# A nanobody against a loop-rich face of an Mth938-like protein

This site on the Mth938-like domain-containing protein from Methylophaga posed a mixed chemical problem. Its loops presented glutamates, an arginine and exposed backbone beside a few nonpolar side chains. A binder had to cover the greasy parts while replacing the water it stripped from the polar ones.

Target sequence: MKLSEEAVFEFNQIHSYDEQSVTVRQKNTQILKSYDLGFVLTPNQIIENIDVTNIQNLSADTLSALKALAPEVIIFATEAGLSFPLINMAKYFNEQGIGTEFMTLSSACHTYNLLLAEERSVVLLISP

Starting nanobody: QVQLVESGGGLVQAGGSLRLSCAASGSIYRIFIQGWYRQAPGKQRELVATIWGDGSINYADSVKGRFTISRDNAKNTVYLQMNSLKPEDTAVYYCRHRVRVGSKYGDYWGQGTQVTVSS

Co-folded model of the target and the binder:
Amino acid sequence: MKLSEEAVFEFNQIHSYDEQSVTVRQKNTQILKSYDLGFVLTPNQIIENIDVTNIQNLSADTLSALKALAPEVIIFATEAGLSFPLINMAKYFNEQGIGTEFMTLSSACHTYNLLLAEERSVVLLISP
Amino acid sequence: QVQLVESGGGLVQAGGSLRLSCAASGSIYRIFIQGWYRQAPGKQRELVATIWGDGSINYADSVKGRFTISRDNAKNTVYLQMNSLKPEDTAVYYCRHRVRVGSKYGDYWGQGTQVTVSS
């Protein structure tokens, strides 16, 4: 049974994206709104007032906020290559039972919608 | 290694109330999503309510304002308070937990409890 098709309308879903913005179909209302890059998206929340400009050096406050979302996985949408700071951040989350994935914005948006359709707890961090 | 047991179902007149409970056994390391789903005869299983690890709550439109999901972490129990029940709410209700147990992710379902609402 595909519960995810009906459940998608109750959650934030990615409609479209470009190099400067992501358009979200907001949960419950189905209103489309475009958000400049540099925010966090979950099936239940859209968090704009969070500093995600440098994922290789996220503040302790930002890390704490992401941890508090308690997701199965955090997807980091970035063009940055793998580095020691990113590996260390991944370890920080993995040790707490939170999965981490790093990928391009295009891949991240598609992956977010796939996981949403499976009713999985996903956090999408979009770096500018 | 996690088992979910629903209770609190039964027969009730339209307009009445029931409270479902879902007790979890086993050691849960991290909670991602806990929820209630229902399946009426001849229909697909549908989401009723979820409560997420960050405290976010979501309801199906058909139950908003009438149903309330809550949890008691000390008792490892999730509840569904169902008020203003309608015949259309008649279904088998299942609880579901998406959790981590030790090093493994798990998606657990209860056996279901029948709710029947008479007109």
């Amino acid at each position: 049974m595909k519960l995810s098709e009906e459940a998608v309308f109750e959650f934030n879903q990615i409609h479209s994206y470009d190099e400067q913005s992501v358009t979200v179909r907001q949960k419950n209302t189905q209103i489309l709104k475009s958000y400049d890059l540099g925010f966090v998206l979950t099936p239940n929340q859209i968090i704009e007032n969070i500093d995600v400009t440098n994922i290789q050096n996220l503040s302790a406050d930002t890390l704490s906020a992401l941890k508090a979302l308690a997701p199965e996985v955090i997807i980091f949408a970035t063009e940055a290559g793998l580095s020691f700071p990113l590996i260390n951040m991944a370890k920080y989350f993995n040790e707490q039972g939170i999965g981490t994935e790093f990928m391009t914005l295009s891949s991240a948006c598609h992956t977010y919608n796939l996981l949403l359709a499976e009713e999985r707890s996903v956090v999408l961090l979009i770096s500018p | 290694q996690v088992q979910l047991v629903e209770s609190g179902g039964g027969l009730v007149q339209a307009g009445g109330s029931l409270r479902l409970s879902c007790a979890a056994s086993g050691s849960i390391y991290r909670i991602f999503i806990q929820g209630w789903y229902r399946q009426a005869p001849g229909k697909q299983r549908e989401l009723v309510a979820t409560i997420w690890g960050d405290g976010s709550i979501n309801y199906a439109d058909s139950v908003k304002g009438r149903f309330t999901i809550s949890r008691d972490n000390a008792k490892n129990t999730v509840y569904l308070q169902m008020n203003s029940l309608k015949p259309e709410d008649t279904a088998v209700y299942y609880c579901r937990h998406r959790v981590r147990v030790g090093s493994k992710y798990g998606d657990y379902w209860g056996q279901g409890t029948q709710v029947t609402v008479s007109s």

All structures were models, and every effect on binding described here was calculated rather than measured. Numbering runs sequentially along each chain, without an antibody scheme. Mutations were all in the binder, and each variant was built on and compared with the running best, initially the starting nanobody.

## The charged loops and aromatic contacts

In Y29→F/I33→L/R96→V/R98→K, the original tyrosine lay on target Q96 and the isoleucine on target R120 and S121, while the arginines formed salt bridges with target E119 and E72, respectively. The predicted effect was negative. Binder F29 and V96 held no steady contact, L33 only grazed target E119, and K98 turned to the backbone of target E118 and E119. A new salt bridge from binder D107 to target R120 apparently could not replace the two lost.

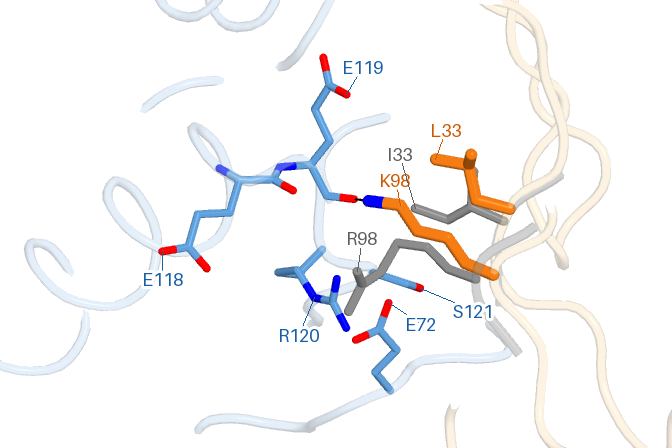
R98→K and I33→L near target E72 and E118–S121, with old side chains gray, new ones orange and target residues blue. The close-ups each come from a single predicted structure, whose polar contacts are dashed; the discussion ignores those that don't recur across predictions.

Y29→Q/W52→Q/R100→N/Y105→W altered residues touching, in order, target Q96, the F11/P43/S121 patch, G97, and both E72 and G97. The predicted effect was strongly negative, and the complex could not be modelled reliably. Glutamine probably covered the largely nonpolar patch less well than tryptophan.

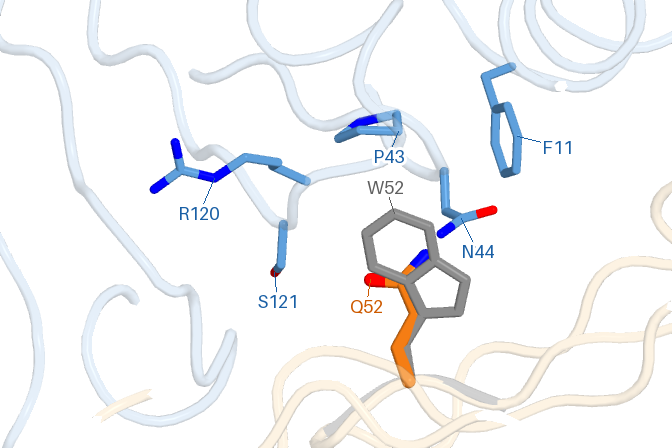
W52→Q, laid onto the earlier pose, beside target F11, P43 and S121.

S56→K/I57→V/Y105→R replaced a serine against target N44, an isoleucine brushing target K27, and the tyrosine bonded to the backbone of target E72 and G97. A large negative effect was predicted. The binding mode became uncertain, so no mutation could be singled out, although acidic surroundings evidently did not guarantee a benefit from added positive charge.

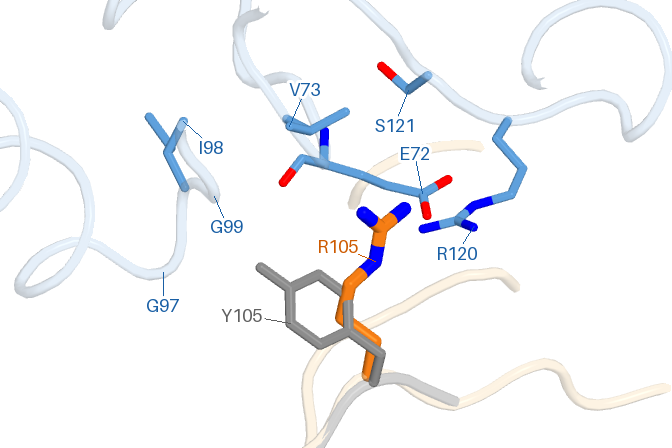
Y105→R, superimposed on the earlier pose, near target E72 and G97.

## The CDR1 and CDR2 edges

Y29→F/R30→S changed two neighbours of target Q96, the tyrosine resting on it and the arginine hydrogen-bonding to its backbone. The predicted effect was positive, and this became the running best. Neither new residue made a lasting contact, while binder W52 picked up target R120 and binder D61 reached target F9. These shifts offered no clear explanation, but the arginine's bond appeared dispensable.

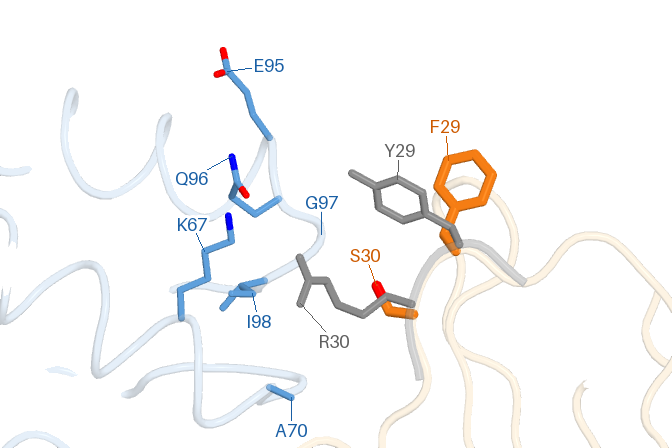
R30→S and Y29→F near target E95, Q96 and G97.

Before T50→D/S56→G/N58→W, the threonine skimmed target F11 and the serine met target N44. The asparagine lay on target F11 and hydrogen-bonded to target N44 and the E10 backbone. The prediction was sharply negative, with no dependable pose. Tryptophan could hardly have reproduced both bonds, and aspartate may have suited the nonpolar ring poorly.

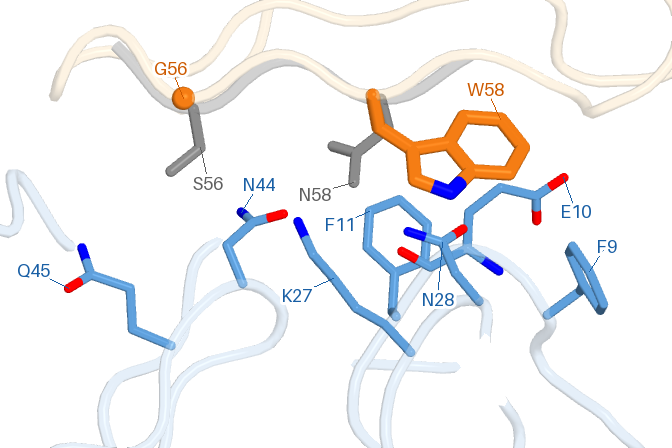
N58→W and S56→G, overlaid on the earlier pose, near target E10, F11 and N44.

## Around target P71 and G97

F32→Y/V99→A/K104→E changed a phenylalanine lying on target P71 and E72, plus two residues without steady contacts. The predicted effect came out positive, and all three were carried forward. Binder Y32 retained the packing and added a hydrogen bond to the target G97 backbone, while A99 and E104 stayed clear. The added hydroxyl was the likeliest contributor, though it was not tested alone.

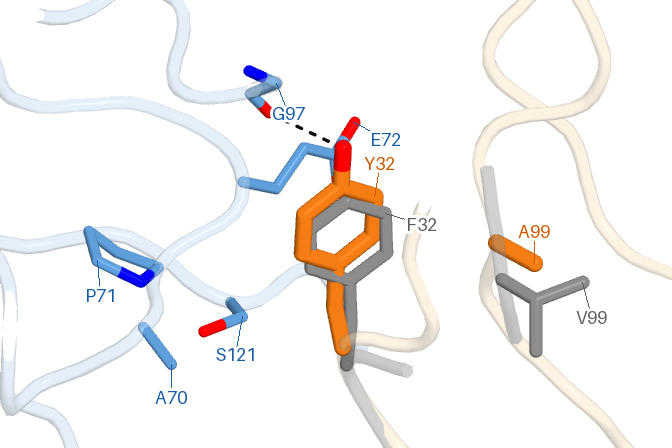
F32→Y and V99→A, with target P71, E72 and G97.

Y32→R/D54→G/Y59→S/Y105→W replaced that tyrosine, an aspartate bonded to target Q45 and touching L69, a tyrosine barely reaching target E10, and another contacting target E72 and G97. The predicted effect was heavily negative. Binder R32 bonded to the backbone of target A70 and P71, and G54 to that of target L69, while W105 stayed on target E72. These new bonds seemed poor substitutes for those to target G97 and Q45.

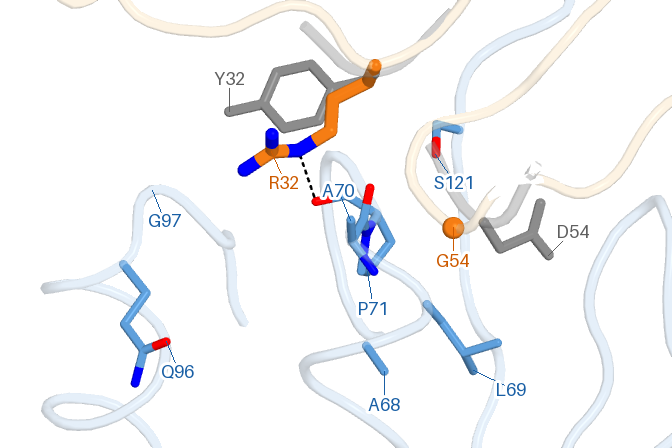
Y32→R and D54→G near target L69, A70, P71 and G97.

Y32→F/T50→S/D54→E involved the hydroxyl bonded to target G97, the light touch on target F11, and the aspartate bonded to target Q45. Here the prediction was negative. Binder F32 and E54 kept their packing but lost both hydrogen bonds, and binder S50 and L47 no longer reached target F11. Even conservative changes could apparently spoil the polar geometry.

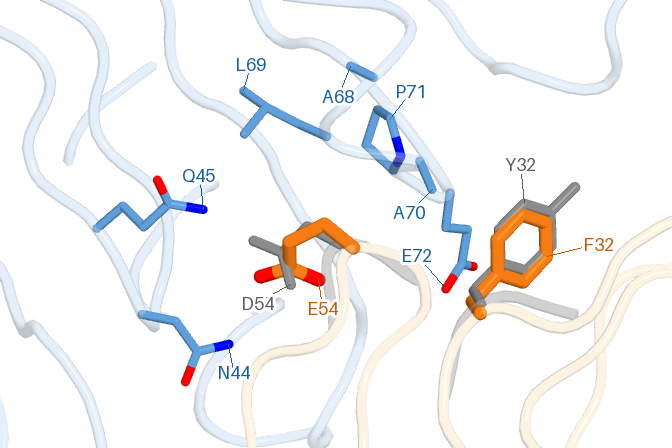
Y32→F and D54→E near target Q45, L69, P71 and E72.

Y32→F/I33→P paired the same hydroxyl removal with replacement of the isoleucine on target R120 and S121. The predicted effect was severely negative, leaving the binder's placement unresolved. Because F32 had docked in other designs, suspicion fell on proline, which restricts the backbone and lacks an amide hydrogen.

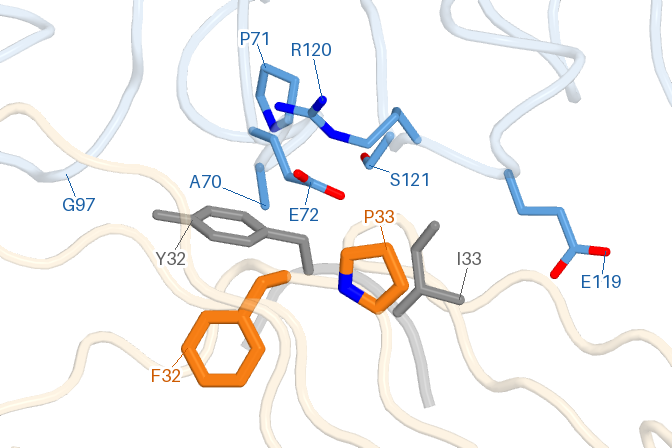
Y32→F and I33→P near target P71, E72, R120 and S121.

## The rim and centre of the footprint

G53→D/I57→K/Y59→I changed residues that only grazed the target, at L69 and A70, K27, and E10, respectively. The calculation gave a large negative effect and no trustworthy arrangement. Such faint contacts did not explain it, though new charges or a distorted CDR2 might have been responsible.

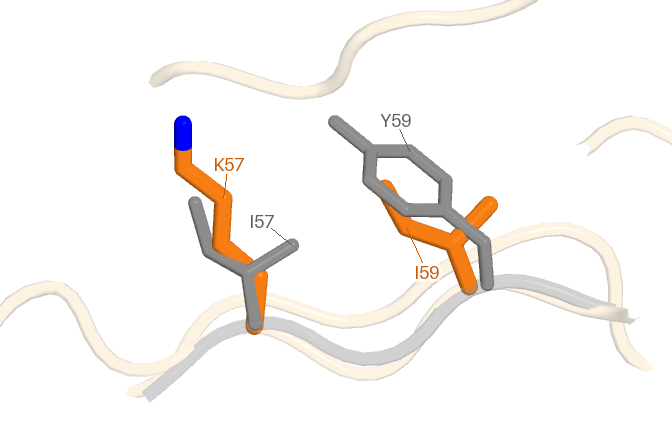
I57→K and Y59→I, laid onto the earlier pose, with no target residue close enough to draw.

In S30→I/Q34→M/G53→A/Y105→V, the serine had skimmed target Q96 and G97, the glutamine had no steady partner, and the glycine had brushed target L69 and A70. The tyrosine had rested on target E72 and bonded to the G97 backbone. A positive effect was predicted, making this the running best. Binder V105 still touched target E72 but gave up the bond, I30 and A53 remained marginal, and M34 made no contact. The contacts left the gain unexplained.

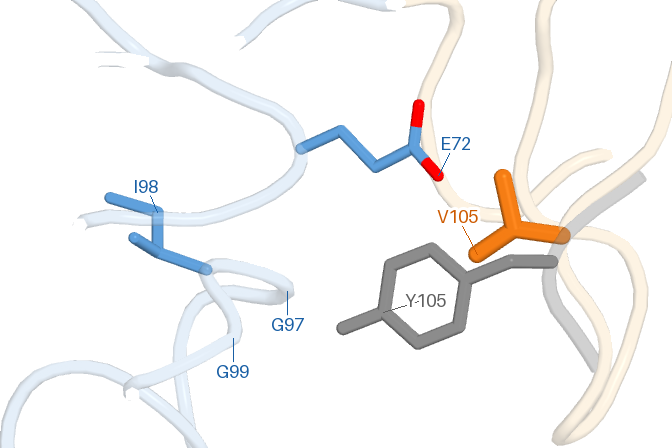
Y105→V beside target E72 and G97.

Y32→P/I33→S/T50→Y/W52→D reworked the residues on target P71/E72/G97, R120/S121, F11 and F11/P43/S121, respectively. The predicted effect was deeply negative, and no convincing complex emerged. Removing two central aromatic rings and an isoleucine probably sacrificed too much packing.

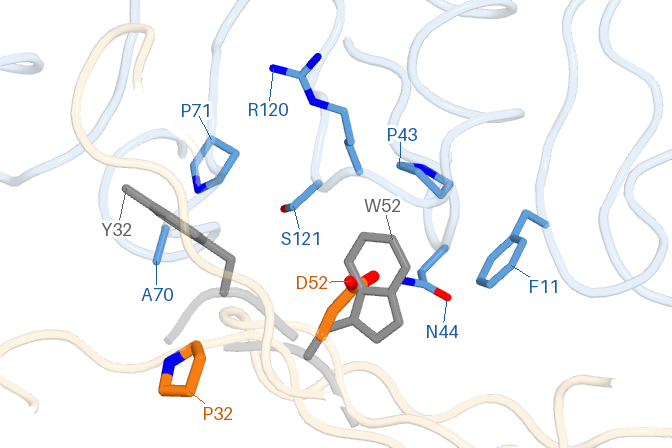
Y32→P and W52→D, overlaid on the earlier pose, near target F11, P43, P71 and S121.

## CDR3 and its CDR1 neighbours

I57→E/R98→Q replaced the isoleucine near target K27 and the arginine that paired with target E72 while lying against target R120. The prediction was strongly negative. Binder E57 made a backbone hydrogen bond to target K27, and Q98 hydrogen-bonded to target E72. Losing the salt bridge may have outweighed any relief of repulsion between the arginines.

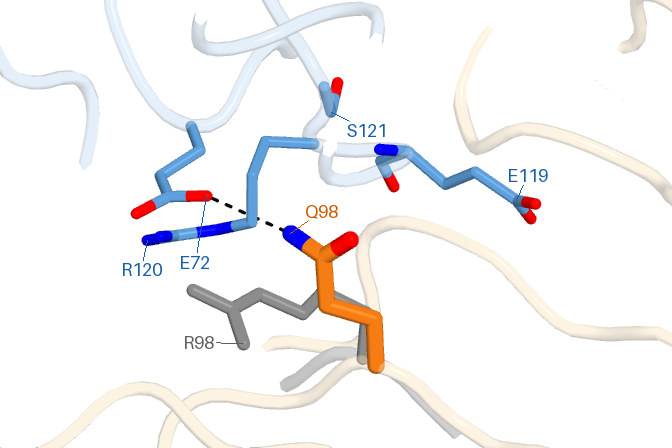
R98→Q near target E72 and R120.

F29→S/Y32→F/A53→G/V105→P altered residues contacting target Q96, P71/E72/G97, A70 and E72, respectively. Its predicted effect was negative. Binder S29 lost contact and F32 lacked the bond to target G97, while G53 and P105 kept their partners. Binder R100 now bonded to target G97, apparently without making up for the losses.

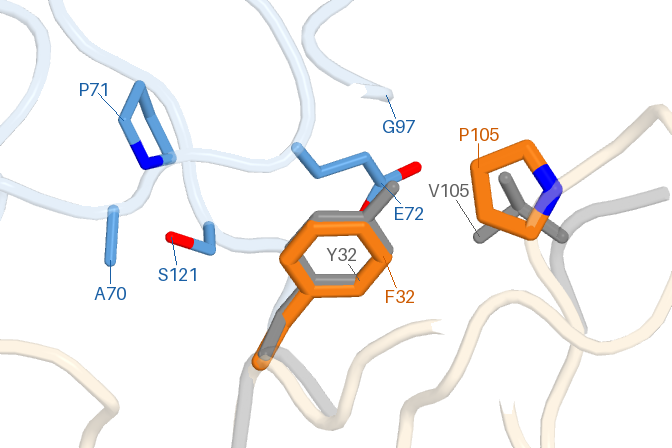
Y32→F and V105→P near target P71, E72 and G97.

Y32→N/R96→H/R100→N removed the tyrosine on target P71 and E72, an arginine now bonded to the target E119 backbone, and another lying on target G97. A steep negative effect was computed, with the docking left in doubt. The shorter side chains plausibly failed to reach their partners.

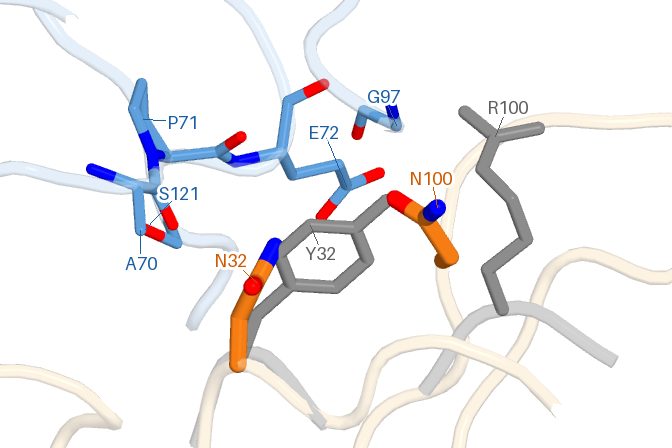
Y32→N and R100→N, superimposed on the earlier pose, near target P71, E72 and G97.

Y32→H/R96→L again changed the residues bonded to the backbone of target G97 and E119. The predicted effect was strongly negative. Binder H32 kept its packing but bonded to the target A70 and P71 backbone instead. Binder L96 lost contact, Y37 released target E119, and L47 left target F11. New backbone bonds from binder R98 and R100 did not appear to offset this loosening.

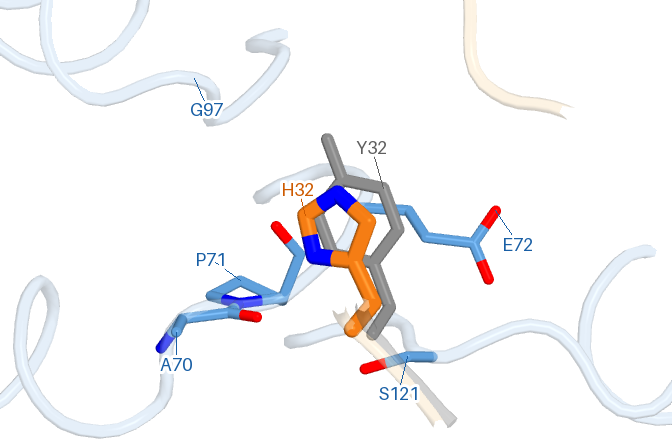
Y32→H near target A70, P71, E72 and G97.

## What this target wants

The overall best carried Y29→F/R30→I/F32→Y/Q34→M/G53→A/V99→A/K104→E/Y105→V. Its interface was confidently modelled, and its predicted binding was far better than the start's.

Final nanobody: QVQLVESGGGLVQAGGSLRLSCAASGSIFIIYIMGWYRQAPGKQRELVATIWADGSINYADSVKGRFTISRDNAKNTVYLQMNSLKPEDTAVYYCRHRARVGSEVGDYWGQGTQVTVSS

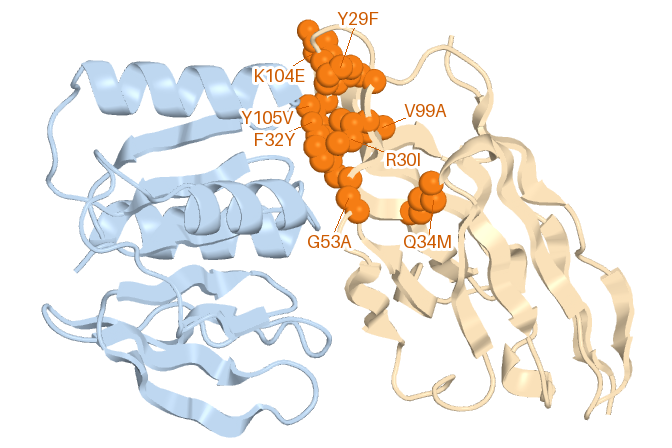
The final complex, with the target pale blue, the binder pale orange and side chains differing from the start as orange spheres.

The predictions favored tyrosine at binder position 32, with its ring on target P71 and E72 and its hydroxyl reaching the G97 backbone. They also favored arginines at binder 96 and 98, facing target E119 and E72, with binder Y37 supporting the E119 contact. Every variant replacing Y32, R96 or R98 fared worse, although none changed just one residue.

The preferred packing came from binder W52 and L47 on target F11, and binder I33 on target R120 and S121. Short polar side chains completed the interface, with binder D54 bonded to target Q45, and binder S56 and N58 meeting target N44. Hydrophobic residues were accommodated at binder 29, 30 and 105.

The predictions argued against proline at binder 32 or 33, new charges in CDR2, and trading the aromatic rings at 32 and 52 for polar side chains.